Student: A phenylalanine in a loop stands out at this site on purine nucleoside phosphorylase, among glycine-rich turns and helices. I have a 63-residue minibinder to set against it.

The target sequence is: MEKRYTYDDYQKTSEWLLSRTKHRPQVAVICGSGLGSLAGKVTEAQSFDYSEIPNFPQSTVPGHAGRLVFGFLNGKACVMMQGRFHMYEGYSISKVTFPVRVFFLMGVDTLVVTNAAGGLNPEFEVGDIMLIRDHINLPGFSGVNPLIGPNDERFGLRFPAMSDAYDRDMRQTAHRVWKEMGQQRELKEGTYVMLAGPSFETVAECWLLQKLGADAVGMSTVPEVIVARHCGLRVFGFSLITNKVVFDYESKEKVNHEEVLEAGRQAAQKLEEFVSILMMSIPPPAEVS

The starting binder is: MNLSEAQRWASNADLALHYVLTNPRFTPEERREEAEKFAREYVEAWRLIKETEAELAREAARR

Co-folded model of the target and the binder:
């Protein structure tokens, strides 16, 4: 049985961070695969390697990136995870979600999630950006949910609602801002389904996931969102469509890998610009007595 | 290479690695070779990022 974090564990980590920086972030951003260069847009940046932060999960690969970056993104005080934790790397679900509660205790009120995902929806192309409207927590159906176990009411309710997990006002704002940016392709919107990994979906699983109503599939995000919503954080986020899933055992379509990689790189830069602009639309912190 | 370019390089290598690992068109050997290439680029880009940040910090301390 995995040993669970206590409130004091989260509190110790949050206080350690707050004592080492003058930054007081309102927004936390989780940078998905290929989206870590968003941290380069942060002004007055101050970073901490995960290895130096008490209780933070440790990197399992030497030389692998992993740090928090504090600063301002278009004037919004933020903390960014440059490198996230995946369950397929061997982290427990409590470790994967540990940073979210630390951010809550630091005063963060908004979590922005980004990820790389496979396109299940046949209308999607590589390089599309999907605003996440909802998610399907497949691991949760098998008893893998970050909220399993005793509930600490200091973080949230025993039975949190998830039907409103992805903030409606920010989703509406995202569509407006996308149009104002003059983009050629529309901003997609849809449902993200999580697989635990590390194996990718089979052809049969792709058909199942599509029948379940999923538009994009990946191996992250959902546990982080569940914990964020439990704490009452506003959540919105995006999937970068990096590939189209395989629906056909016999597919022989010729693929120019360099063209696909370039489309993905351009879309990643576009998403980074988009997220940076959206920071200006996040409501200011609520007044607390 | 400046800090911004090194961060871009790291992100591009990370994206390419993800693409190679999720693309069924690669043979097992091609996948291994390409994945190793982009993994090496990722590590080297991060080494450069850290080195550049350390130099900038030293310059700031001298002022």
């Amino acid at each position: 049985m995995e040993k669970r974090y206590t409130y004091d564990d989260y509190q110790k980590t949050s206080e350690w961070l707050l004592s080492r920086t003058k930054h007081r972030p309102q927004v936390a951003v989780i940078c998905g695969s290929g989206l870590g260069s968003l941290a380069g847009k942060v002004t007055e940046a101050q970073s901490f390697d995960y290895s130096e932060i008490p209780n933070f999960p440790q990197s399992t690969v030497p030389g692998h990136a992993g740090r928090l970056v504090f600063g301002f993104l278009n004037g919004k005080a933020c903390v960014m995870m440059q490198g996230r934790f995946h369950m397929y790397e061997g982290y427990s679900i409590s470790k994967v979600t540990f940073p979210v509660r630390v951010f809550f205790l630091m005063g963060v009120d908004t979590l922005v999630v980004t990820n790389a995902a496979g396109g299940l929806n046949p209308e999607f192309e590589v390089g599309d950006i999907m605003l996440i409207r909802d998610h399907i927590n497949l691991p949760g159906f098998s008893g893998v949910n970050p909220l399993i176990g005793p509930n600490d009411e200091r973080f949230g309710l025993r039975f949190p609602a998830m039907s409103d997990a992805y903030d409606r006002d920010m989703r509406q704002t995202a569509h407006r801002v996308w149009k104002e940016m003059g983009q050629q392709r529309e901003l997609k919107e849809g449902t993200y389904v999580m697989l635990a990994g590390p194996s990718f979906e089979t052809v049969a699983e792709c058909w199942l996931l599509q029948k379940l109503g999923a538009d994009a599939v990946g191996m992250s995000t959902v546990p982080e969102v569940i914990v964020a919503r439990h704490c009452g954080l506003r959540v919105f986020g995006f999937s970068l469509i990096t590939n189209k899933v395989v629906f056909d055992y016999e597919s022989k379509e010729k693929v120019n890998h360099e063209e696909v990689l370039e489309a993905g790189r351009q879309a990643a830069q576009k998403l980074e610009e988009f997220v940076s602009i959206l920071m200006m639309s996040i409501p200011p912190p609520a007044e607390v007595s | 290479m400046n800090l911004s370019e090194a961060q871009r390089w790291a992100s591009n290598a990370d994206l390419a690695l993800h693409y190679v690992l999720t693309n069924p068109r690669f043979t097992p050997e091609e996948r291994r070779e390409e994945a190793e290439k982009f993994a090496r680029e990722y590590v080297e880009a991060w080494r450069l990022i850290k080195e550049t940040e350390a130099e900038l910090a030293r310059e700031a301390a001298r002022r």

Tutor: That is the target's Phe200. All the structures and binding effects we discuss are computed, not measured. Mutations are always in the binder, and each variant is compared with the running best, initially the starting design.

Student: Binder Asn12 packs against target Arg265, while binder Lys50 and Glu53 form salt bridges with target Asp49 and Arg67. Would Asn12Ala, Lys50Glu and Glu53Gln together make the binder better?

Tutor: Probably not; it looks far worse, with no reliable binding pose predicted. Removing both charge pairs and putting a glutamate near Asp49 could be costly, but the three mutations can't be judged separately.

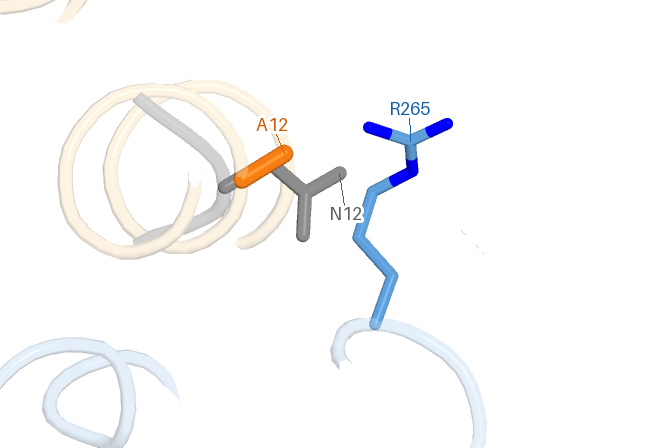
Asn12Ala near target Arg265, laid onto the earlier design's pose, with the old side chain gray, the new one orange and target residues blue. The close-ups each come from a single predicted structure, whose polar contacts are dashed; the text goes by what most predictions agree on, which may be fewer bonds.

Student: Phe26, in the binder's loop, rests against target His257. What's the verdict on Phe26Tyr?

Tutor: Neutral; predicted binding is about the same. Tyrosine keeps that contact, and binder Leu15 and Phe38 pick up some packing. The shared aromatic ring presumably does the work here.

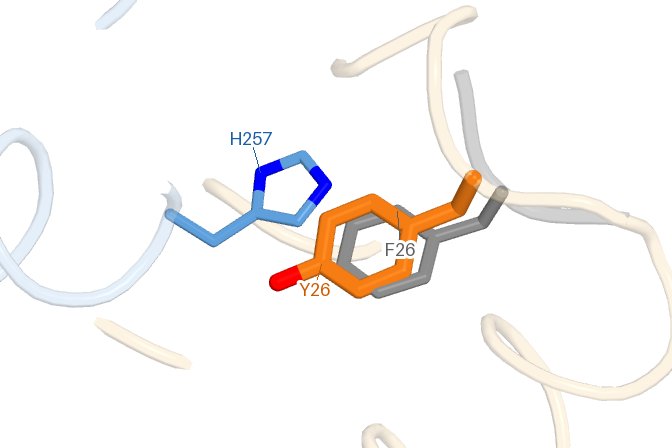
Phe26Tyr beside target His257.

Student: His18, on the binder's first helix, packs against target Ala116 and Thr242 and hydrogen-bonds to the latter. Say whether His18Glu raises binding.

Tutor: It doesn't; predicted binding is essentially flat. Glutamate trades those contacts for packing on target Ser33, and binder Leu21 leaves Phe200. Either the histidine's hydrogen bond is dispensable or small gains elsewhere offset its loss.

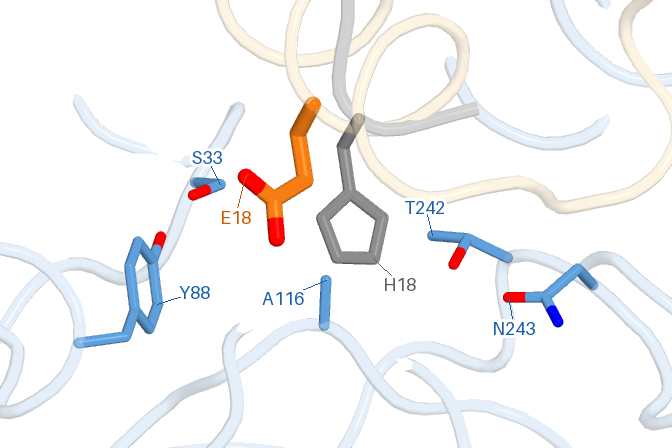
His18Glu with target Ser33, Tyr88, Ala116, Thr242 and Asn243.

Student: Binder Asp14 lies against target Ser33 and Gly34, hydrogen-bonding to the Gly34 backbone. Relative to the running best, would Asp14Met be expected to raise or lower binding?

Tutor: Lower it, most likely by a lot. No convincing pose emerges. Methionine is longer and can't replace the carboxylate's hydrogen bond, so it probably suits this turn poorly.

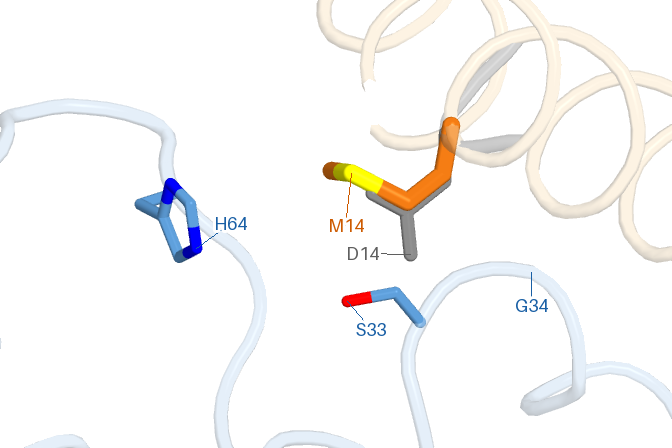
Asp14Met near target Ser33, Gly34 and His64, laid onto the earlier design's pose.

Student: Arg25, in the binder's loop, hydrogen-bonds to target Ser251 and the backbone of Glu253. I'm tempted to drop Arg25Asn from the panel. Would that mean missing a better binder?

Tutor: No, it's predicted to bind about the same. The shorter asparagine only grazes target Lys252, Glu253, Val255 and His257. Arginine's bonds may be worth little because water competes for the same partners.

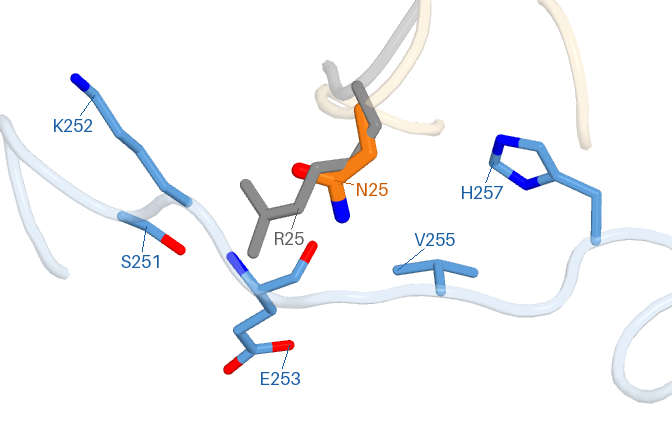
Arg25Asn with target Ser251, Lys252, Glu253, Val255 and His257.

Student: Binder Ser11 packs on target Gly34 and hydrogen-bonds to the backbone of Gly36 and Ser37. His18 still meets Ala116 and Thr242, and Glu53 pairs with Arg67. Predict the direction in which Ser11Thr, His18Arg and Glu53Leu together shift affinity.

Tutor: Downward; affinity likely drops sharply, and the model can't place the binder with confidence. A branched threonine or long arginine might crowd the site, and leucine can't form the salt bridge. Any of these could contribute.

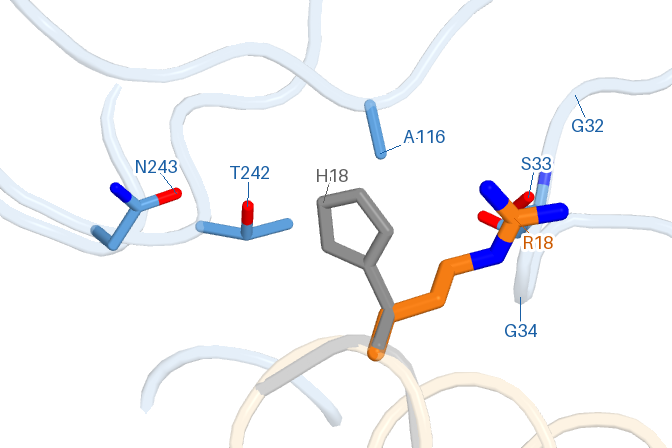
His18Arg near target Ser33, Gly34, Ala116 and Thr242, laid onto the earlier design's pose.

Student: Ala16, within the binder's first helix, touches target Leu261. Would Ala16Pro make the binder better?

Tutor: Probably not; it looks much worse, with no dependable pose. Proline lacks the backbone hydrogen that a helix needs, so it likely distorts the segment carrying much of the interface.

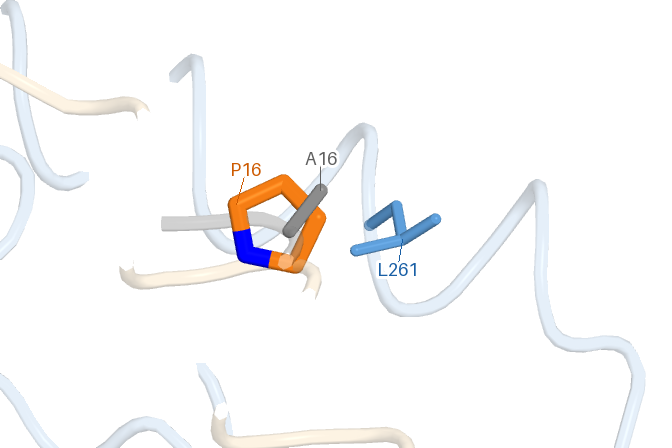
Ala16Pro near target Leu261, laid onto the earlier design's pose.

Student: Thr22, at the end of that helix, packs against target Phe200. What's the verdict on Thr22Ala?

Tutor: Favourable: predicted binding improves, and this becomes the running best. Alanine still touches Phe200, and binder Leu15 gains contact with target Gly34, though it also did so in neutral variants. Perhaps a small, nonpolar, helix-friendly residue sits more comfortably against the ring than threonine does.

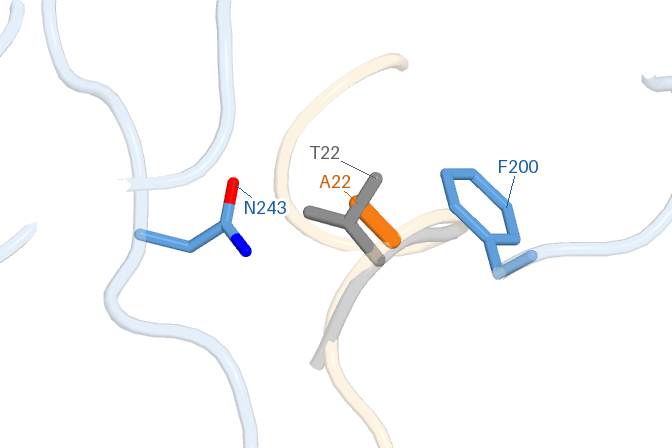
Thr22Ala with target Phe200 and Asn243.

Student: Binder Leu15 now touches target Gly34, Gly264 and Arg265, while Lys50 and Glu53 keep their salt bridges to Asp49 and Arg67. Say whether combining Leu15Phe, Lys50Leu and Glu53Met raises binding.

Tutor: It doesn't; it lowers predicted binding greatly and leaves no trustworthy pose. Glycines let a partner come close to the backbone, where phenylalanine may be too bulky. But both salt bridges go too, so the cause stays open.

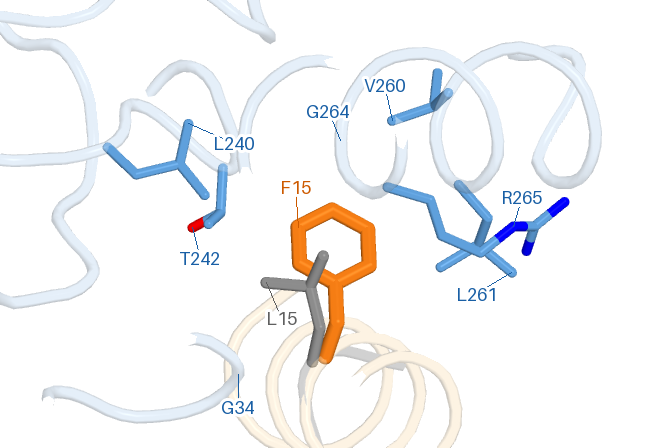
Leu15Phe near target Gly34, Leu240, Gly264 and Arg265, laid onto the earlier design's pose.

Student: Binder Tyr19 hydrogen-bonds to target His257 and packs against it, Val260 and Leu261. Relative to the running best, would Tyr19Met be expected to raise or lower binding?

Tutor: Raise it, most likely, so it joins Ala22 in the running best. Methionine gives up His257, keeps Val260 and Leu261, and reaches Thr242 and Gly264. A flexible, nonpolar chain plausibly fits this largely hydrophobic patch better than a rigid ring. The binder's loop contacts change too: Asn23 meets target Asn243, and Arg25 swaps Ser251 for Lys244.

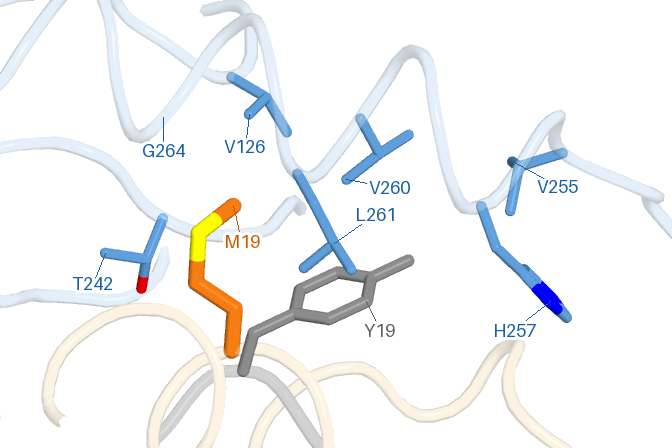
Tyr19Met with target Thr242, His257, Val260, Leu261 and Gly264.

Student: Tyr42, on the binder's second helix, leans on target His64. I'm tempted to drop Tyr42Leu. Would that mean missing a better binder?

Tutor: No, its predicted binding is about the same. Leucine still packs on His64, which suggests that this contact doesn't need an aromatic ring.

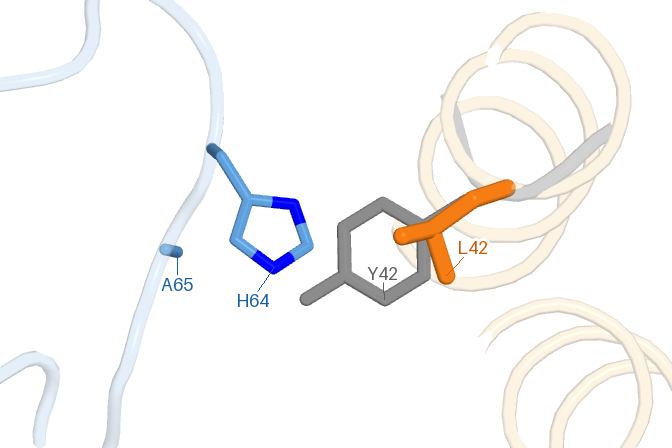
Tyr42Leu with target His64 and Ala65.

Student: Binder Gln7 hydrogen-bonds to the backbone of target Gly40. Predict the direction in which Gln7Leu shifts affinity.

Tutor: Neither direction; affinity is likely unchanged. Leucine loses the bond and packs on target Ser37 instead. That may be an even trade, or the position may simply matter little.

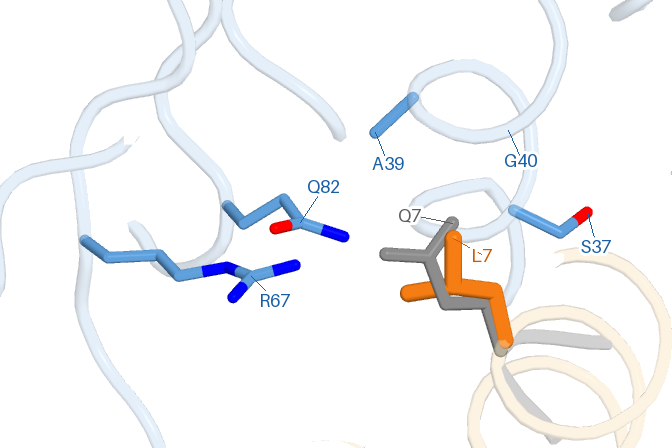
Gln7Leu with target Ser37, Ala39, Gly40, Arg67 and Gln82.

Student: Suppose Gln7Leu comes with Ser11Asp and Pro24Gly. Besides Gln7's bond to Gly40, binder Ser11 bonds to the backbone of target Gly36 and Ser37, and Pro24 packs on target Val246. Would that make the binder better?

Tutor: Probably not; it looks worse. Leu7 again touches Ser37. Asp11 keeps the backbone bonds, adds one to Ser37 and packs along Gly34 to Ser37, while Gly24 hardly reaches Val246. Since Gln7Leu alone is neutral, suspicion falls on the other two: burying a charge or loosening the loop could outweigh the added contacts.

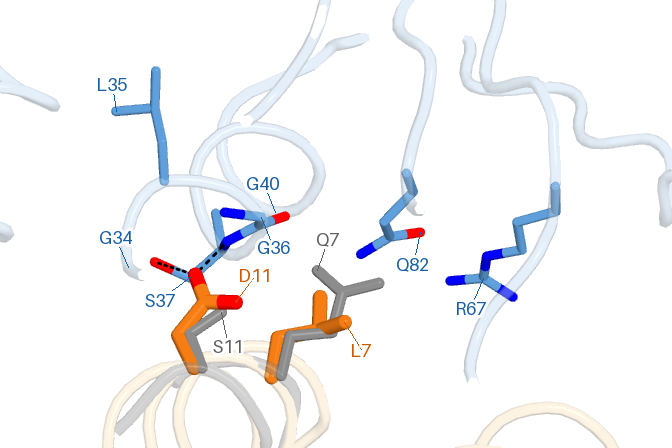
Ser11Asp and Gln7Leu with target Gly34, Leu35, Gly36, Ser37 and Gly40.

Student: Back to binder Asp14, with its packing on target Ser33 and Gly34 and its bond to the Gly34 backbone. What's the verdict on Asp14Ser?

Tutor: Unfavourable, with weaker predicted binding. Serine only brushes those residues, and the hydrogen bond is gone. With both a longer nonpolar and a shorter polar replacement faring worse, aspartate seems to offer the reach and chemistry this turn needs.

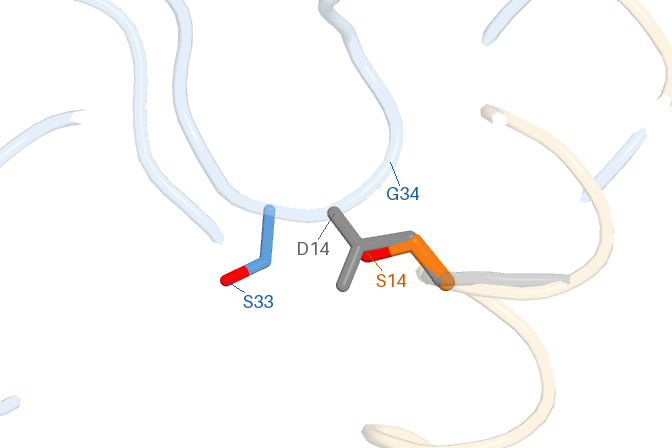
Asp14Ser with target Ser33 and Gly34.

Student: Binder Tyr42 is still against target His64. Say whether Tyr42Val raises binding.

Tutor: It doesn't; predicted binding stays level. Even valine keeps the His64 contact, although binder Asp14 loses its packing on Ser33. Position 42 appears tolerant of size.

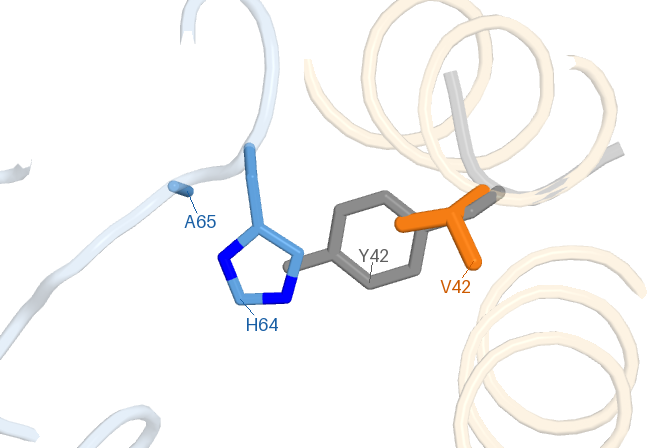
Tyr42Val with target His64 and Ala65.

Student: Binder Phe26 packs on target His257, Tyr42 on His64, and Val43 has no steady target contact. Would Phe26Tyr, Tyr42Leu and Val43Ala together be expected to raise or lower binding relative to the running best?

Tutor: Raise it, most likely, and all three are carried forward. Tyr26 stays on His257, while Leu42 and Ala43 only skim target His64 and Gly63. Some packing by binder Asn23, Arg25 and Glu30 is lost, so the contacts don't explain the gain. The first two mutations were each neutral alone, but Val43Ala is never tested by itself, so none can claim the credit.

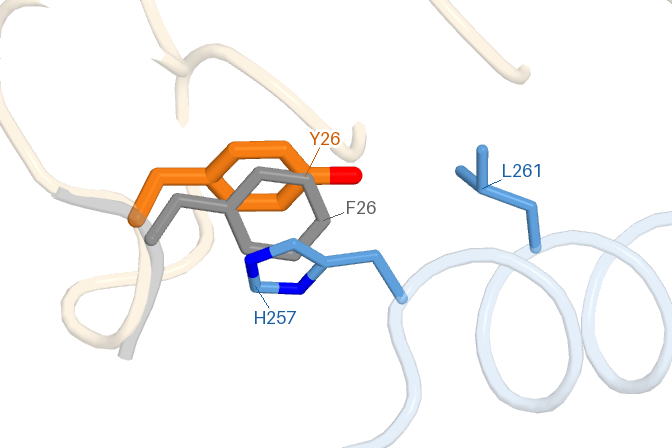
Phe26Tyr with target His257 and Leu261.

Student: Which design is best overall?

Tutor: That one, combining Tyr19Met, Thr22Ala, Phe26Tyr, Tyr42Leu and Val43Ala. It is predicted to bind far better than the start, with a confidently modelled interface.

Its sequence is: MNLSEAQRWASNADLALHMVLANPRYTPEERREEAEKFARELAEAWRLIKETEAELAREAARR

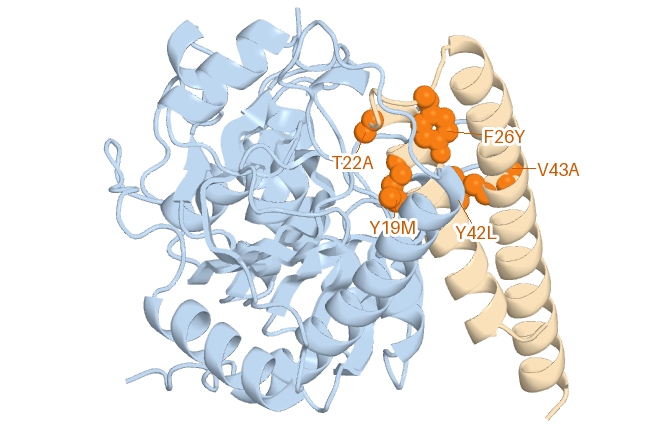
The whole final complex, with the target pale blue, the binder pale orange and side chains that differ from the start as orange spheres.

Student: So what does this target want from a binder?

Tutor: The predictions favor an unbroken first helix with short polar residues facing the target's glycine-rich turn. Binder Asp14 bonds to the backbone of Gly34, and Ser11 to that of Gly36 and Ser37. Further along, they favor nonpolar side chains that fit closely: Leu15 against target Gly34, Leu240 and Gly264, flexible Met19 against Thr242, Val260 and Leu261, and small Ala22 against Phe200.

In the binder's loop, either aromatic tried at position 26 suits target His257. On the second helix, Trp46, which is never varied, packs on target Ala65, Arg67 and Gln82, and Lys50 and Glu53 pair with Asp49 and Arg67. Those salt bridges look worth keeping, although they are only ever removed alongside other mutations. Binder positions 7, 18, 25 and 42 each tolerate the single substitutions tried.

The predictions argue against proline within the first helix and against replacing Asp14. More tentatively, they discourage larger residues at positions 11 and 15, arginine at 18 and glycine at 24, all of which appear only in combinations.